Reshaping a minibinder against RecX

The starting design was a 92-residue minibinder modelled against the actinomycete regulatory protein RecX. It laid two helices and an acidic leading loop across a mostly helical surface.

Target sequence: MGDPGSAGRRSRSATPERAADREPDPYDVARTIVLRQLTMAPRSRKQLEDKLRAKGCADEVAETVLDRMSEVGLIDDQAFAGMVVRSQQATRGLGRRGIAQELRRKGVDDELIREQLDGIDDEAERDRAMELARKKMRTLQGLEYVVQQRRLAGMLARKGYSPSLVMSVVREVLQEDQVQTDD

Starting binder: DDDDDDDDDDDDEDDEKFDKEQWKFFLKKAPKFLKFLKKDDFSPVVKVLLPLIKKRLKQLKKNGFGDPGTQKIVKLLMKYVDEKDEEEKKKK

The binder's first helix set Phe25, Phe33 and Phe36 against a largely hydrophobic patch including RecX's Leu35, Pro42, Leu74 and Phe80. Its second helix ran along the target from Thr32 to Met40. All structures and binding effects described here were computed, not measured.

The first mutant was F18Y+D19Y. In the binder's loop, Phe18 had rested on RecX's Met40, Ala41 and Pro42, while Asp19 hydrogen-bonded to its Ser87 and touched Thr91. Predicted affinity fell. No reliable placement emerged, so contacts could not explain why.

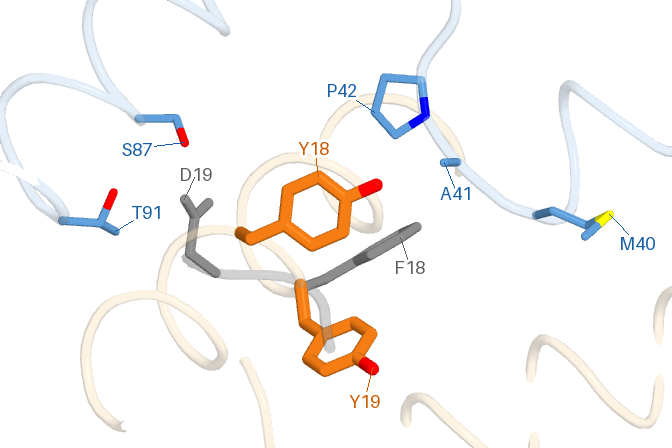
F18Y+D19Y overlaid on the earlier pose near RecX's Met40, Pro42 and Ser87, with old side chains gray, new ones orange and target residues blue. Here and below, any dashes link polar atoms that lie close in one sampled model; the text follows the consensus of the predictions, so the two can differ.

E21L+F26S+R56Y spanned both contacting helices. Glu21 had formed a salt bridge with target Arg86, Phe26 touched target Thr39, and Arg56 hydrogen-bonded to RecX's backbone at Thr39 and Met40. The combination was predicted to be severely damaging. It found no dependable pose, perhaps because two polar anchors and an aromatic contact went together.

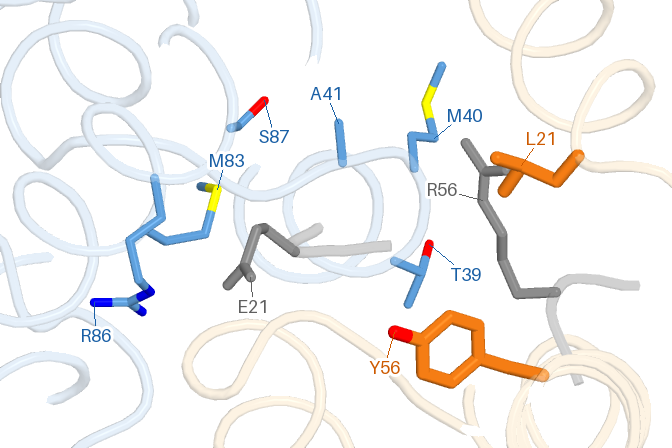
E21L and R56Y overlaid on the earlier pose near RecX's Thr39, Met40 and Arg86.

L52H+L60A altered the second helix, where Leu52 lay against target Arg36 and Leu60 made no lasting contact. The pair was predicted to strengthen binding and became the incumbent, the design carried forward. His52 still touched Arg36, but the binder shifted. Its Asp15 gained a salt bridge to that arginine, while its Glu16 met target Ala41 and formed a backbone-to-backbone hydrogen bond with target Met40. This loop attachment may explain the gain.

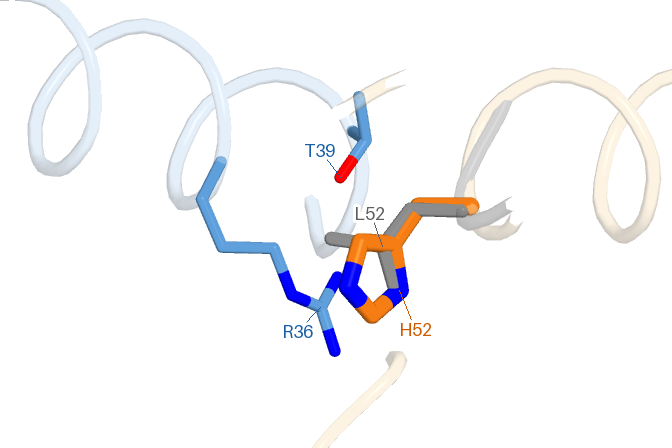
L52H beside RecX's Arg36 and Thr39.

D19M+K29E replaced Asp19, the partner of target Ser87, and first-helix Lys29, which bonded to RecX's Gly73 backbone and paired with its Asp76. Predicted affinity fell sharply, and placement became uncertain. A glutamate may have repelled Asp76, and methionine is a poor substitute for a hydrogen-bonding aspartate.

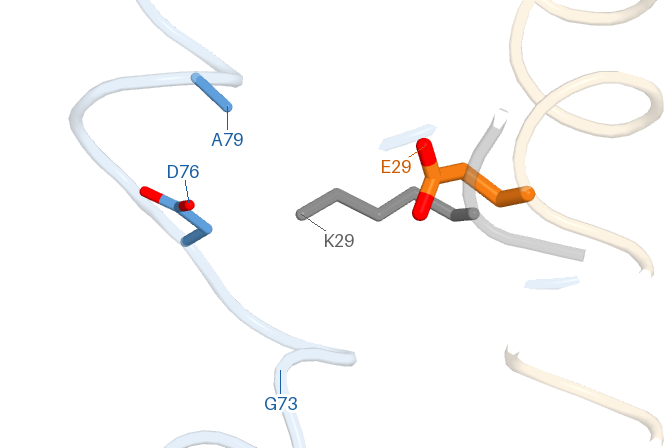
K29E near RecX's Gly73 and Asp76.

Next came F18Y+F36L+V45A. Phe18 had covered target Met40 through Pro42, Phe36 touched RecX's Leu35, Arg68, Met69, Val72 and Leu74, and second-helix Val45 met target Asp28. These changes were predicted to weaken binding. In a shifted pose, Tyr18 lost Met40, Leu36 kept only Val72 and Leu74, and Ala45 moved to target Thr32. Thinner packing and loss of the new loop attachment probably both contributed.

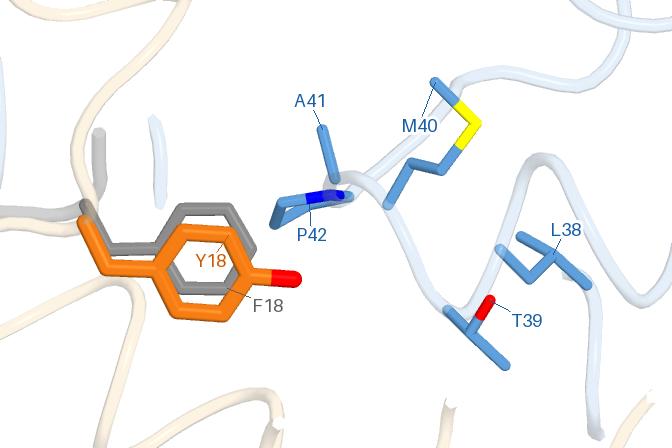
F18Y beside RecX's Met40, Ala41 and Pro42.

F36Y+D40E changed the same Phe36 and nearby Asp40, which formed a salt bridge with target Arg68. This mutant was predicted to diminish binding. Tyr36 retained the hydrophobic contacts, but Glu40 only grazed Arg68 and the loop attachment was lost, suggesting that the cost lay in polar interactions.

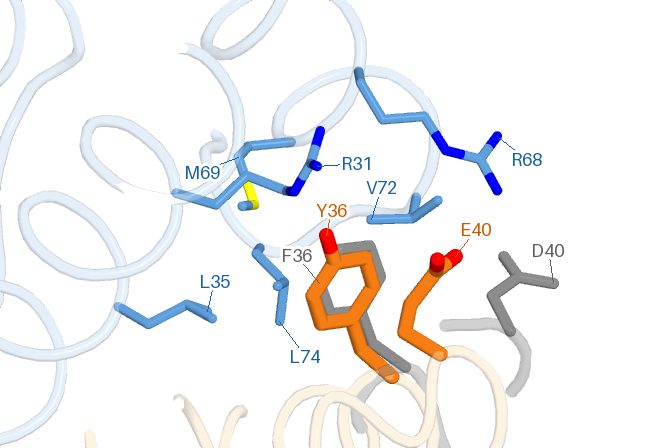
F36Y+D40E among RecX's Leu35, Arg68, Met69 and Leu74.

E13D+F42W involved two binder loop residues: Glu13 brushed target Arg36, and Phe42 leaned on target Arg31. Predicted affinity dropped below the incumbent's. Neither replacement held a contact, and the binder moved, losing its loop attachment. Tryptophan may have been too bulky there.

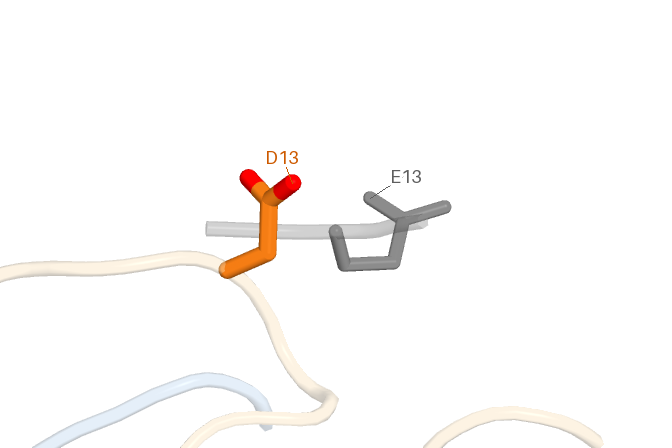
E13D, with the old binder overlaid on the new pose and no target residue close enough to show.

F26L+K32E altered the first helix, where Phe26 skimmed RecX's Leu38 and Thr39 and Lys32 touched its Gly73. The pair was predicted to be damaging. Leu26 reached target Ala41 and Pro42, while Glu32 scarcely met RecX. The loop attachment disappeared, possibly because Leu26 competed with the binder's Glu16 for Ala41.

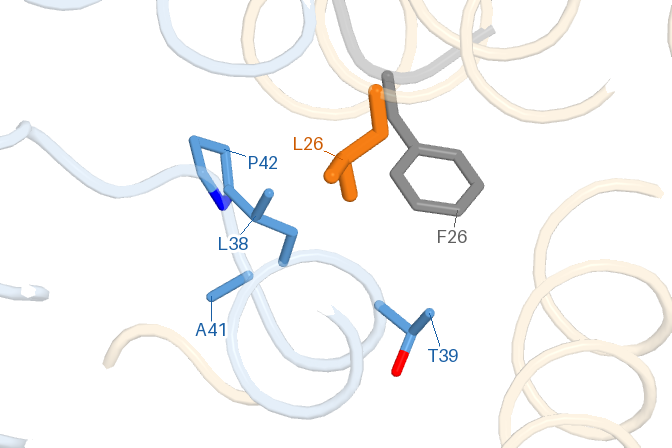
F26L near RecX's Leu38, Thr39, Ala41 and Pro42.

D15E+K29A lengthened Asp15, the partner of target Arg36, and shortened Lys29, which held target Gly73 and Asp76. Binding was predicted to weaken. The pose shifted, both replacements made only glancing contacts, and binder Glu16 lost its backbone bond. Keeping the charge at position 15 was apparently not enough to keep the salt bridge.

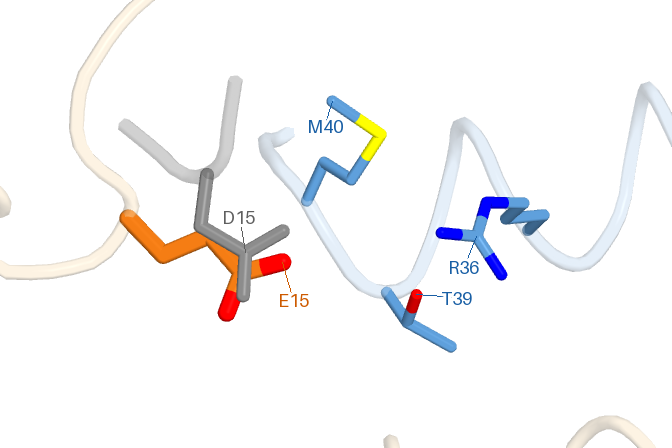
D15E near RecX's Arg36, Thr39 and Met40.

D19H+F25Y changed Asp19, bonded to target Ser87, and Phe25, nestled among RecX's Pro42, Ala79, Phe80 and Met83. Predicted affinity fell steeply, with no trustworthy pose. Every mutant replacing Asp19 had ended without one, hinting that its hydrogen bond helped position the binder.

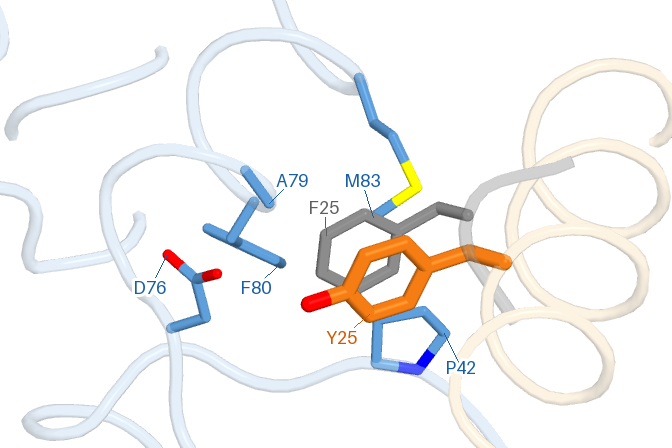
F25Y among RecX's Pro42, Ala79, Phe80 and Met83.

D15T+K32I replaced Asp15, paired with target Arg36, and Lys32, resting on target Gly73. The changes were predicted to diminish binding. Ile32 spread across RecX's Val72, Gly73 and Leu74, but the salt bridge and binder Glu16's backbone bond vanished. The extra packing seemingly could not compensate.

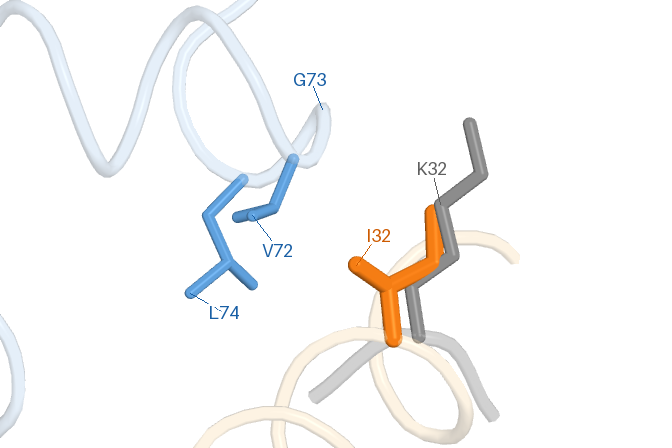
K32I beside RecX's Val72, Gly73 and Leu74.

F33M+F36Y changed neighboring first-helix rings that both touched target Leu35 and Leu74. Predicted affinity rose, making this the incumbent. Met33 contacted RecX's Leu38 and Leu74, and Tyr36 hydrogen-bonded to its Arg31, although binder Lys29 lost its salt bridge. Tyr36 had made no such bond in F36Y+D40E, so flexible methionine may have let the ring settle differently.

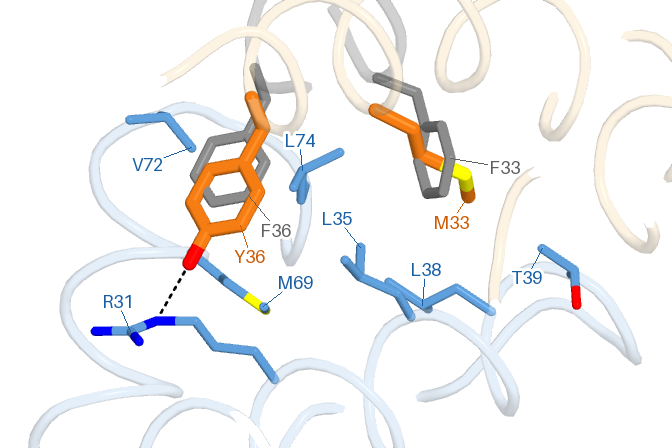
F33M+F36Y among RecX's Arg31, Leu35, Leu38 and Leu74.

D15L+F18Y returned to the loop, where Asp15 held target Arg36 and Phe18 covered target Met40 through Pro42. It was predicted to weaken binding greatly. Leu15 traded the salt bridge for contact with Met40, which Tyr18 left while bonding to RecX's Ala41 backbone. Binder Tyr36 also lost its hydrogen bond. Giving up bonds to both target arginines probably outweighed the gains.

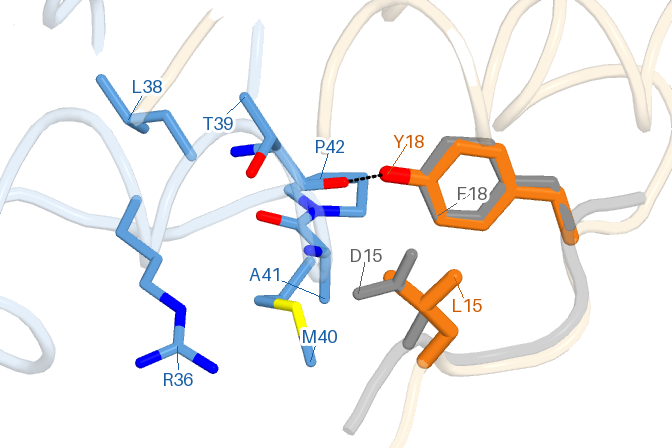
D15L+F18Y near RecX's Arg36, Met40, Ala41 and Pro42.

In D11E+F25Y+L49I, loop residue Asp11 had no stable partner, Phe25 sat among RecX's Pro42, Ala79, Phe80 and Met83, and second-helix Leu49 touched its Thr32, Leu35 and Arg36. The trio was predicted to be advantageous and became the incumbent. All three positions had the same contacts as before, leaving the gain unexplained. The result did cast further suspicion on D19H in the earlier D19H+F25Y mutant.

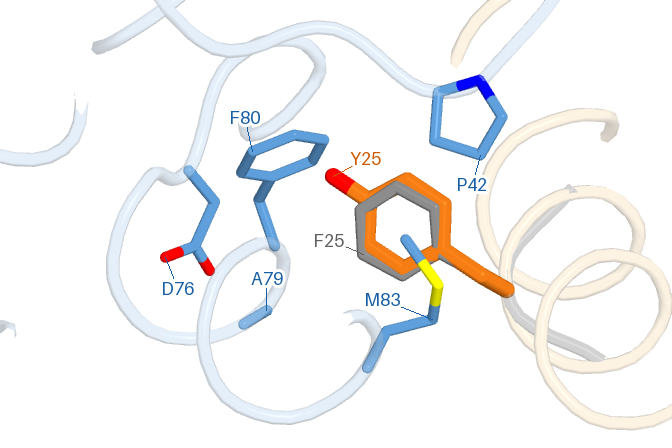
F25Y beside RecX's Pro42, Ala79, Phe80 and Met83.

K29L+D40E+L76A replaced Lys29, which bonded to target Gly73 and touched Leu74, along with the binder's Asp40 and third-helix Leu76, neither then in regular contact. The changes were predicted to be tolerated, with affinity about level, and the incumbent stayed. Leu29 lay against RecX's Leu38 and Leu74, and Glu40 paired with its Arg68, perhaps offsetting the lost hydrogen bond.

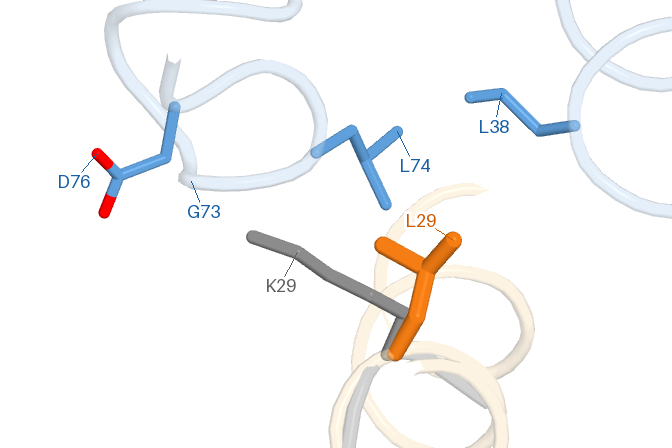
K29L near RecX's Leu38, Gly73, Leu74 and Asp76.

The best design therefore carried D11E+F25Y+F33M+F36Y+L49I+L52H+L60A. It had a confidently modelled interface and was predicted to bind far more strongly than the starting design.

Final binder: DDDDDDDDDDEDEDDEKFDKEQWKYFLKKAPKMLKYLKKDDFSPVVKVILPHIKKRLKQAKKNGFGDPGTQKIVKLLMKYVDEKDEEEKKKK

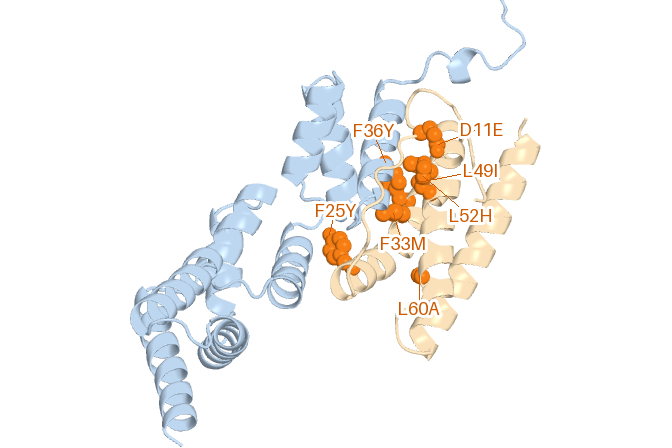
The final complex, with RecX pale blue, the binder pale orange and changed side chains as orange spheres.

The predictions favor a binder with hydrophobic packing held in place by polar anchors, though no change was tested alone. On the first helix, that means an aromatic ring at 25 against RecX's Pro42 and Phe80, and methionine at 33 together with tyrosine at 36, covering target Leu74 and bonding to target Arg31. On the second, Ile49 and His52 suit the surface around target Arg36.

The favored anchors are Asp15 to target Arg36, Asp19 to target Ser87 and the Glu16 backbone to target Met40, with weaker evidence for keeping the binder's Glu21, Phe42 and Arg56. Binder position 29 appears able to trade a hydrogen bond for packing. The predictions argue against tyrosine at 18, acidic side chains at 29 or 32, a smaller residue at 36, and above all replacing the loop's Asp15 or Asp19.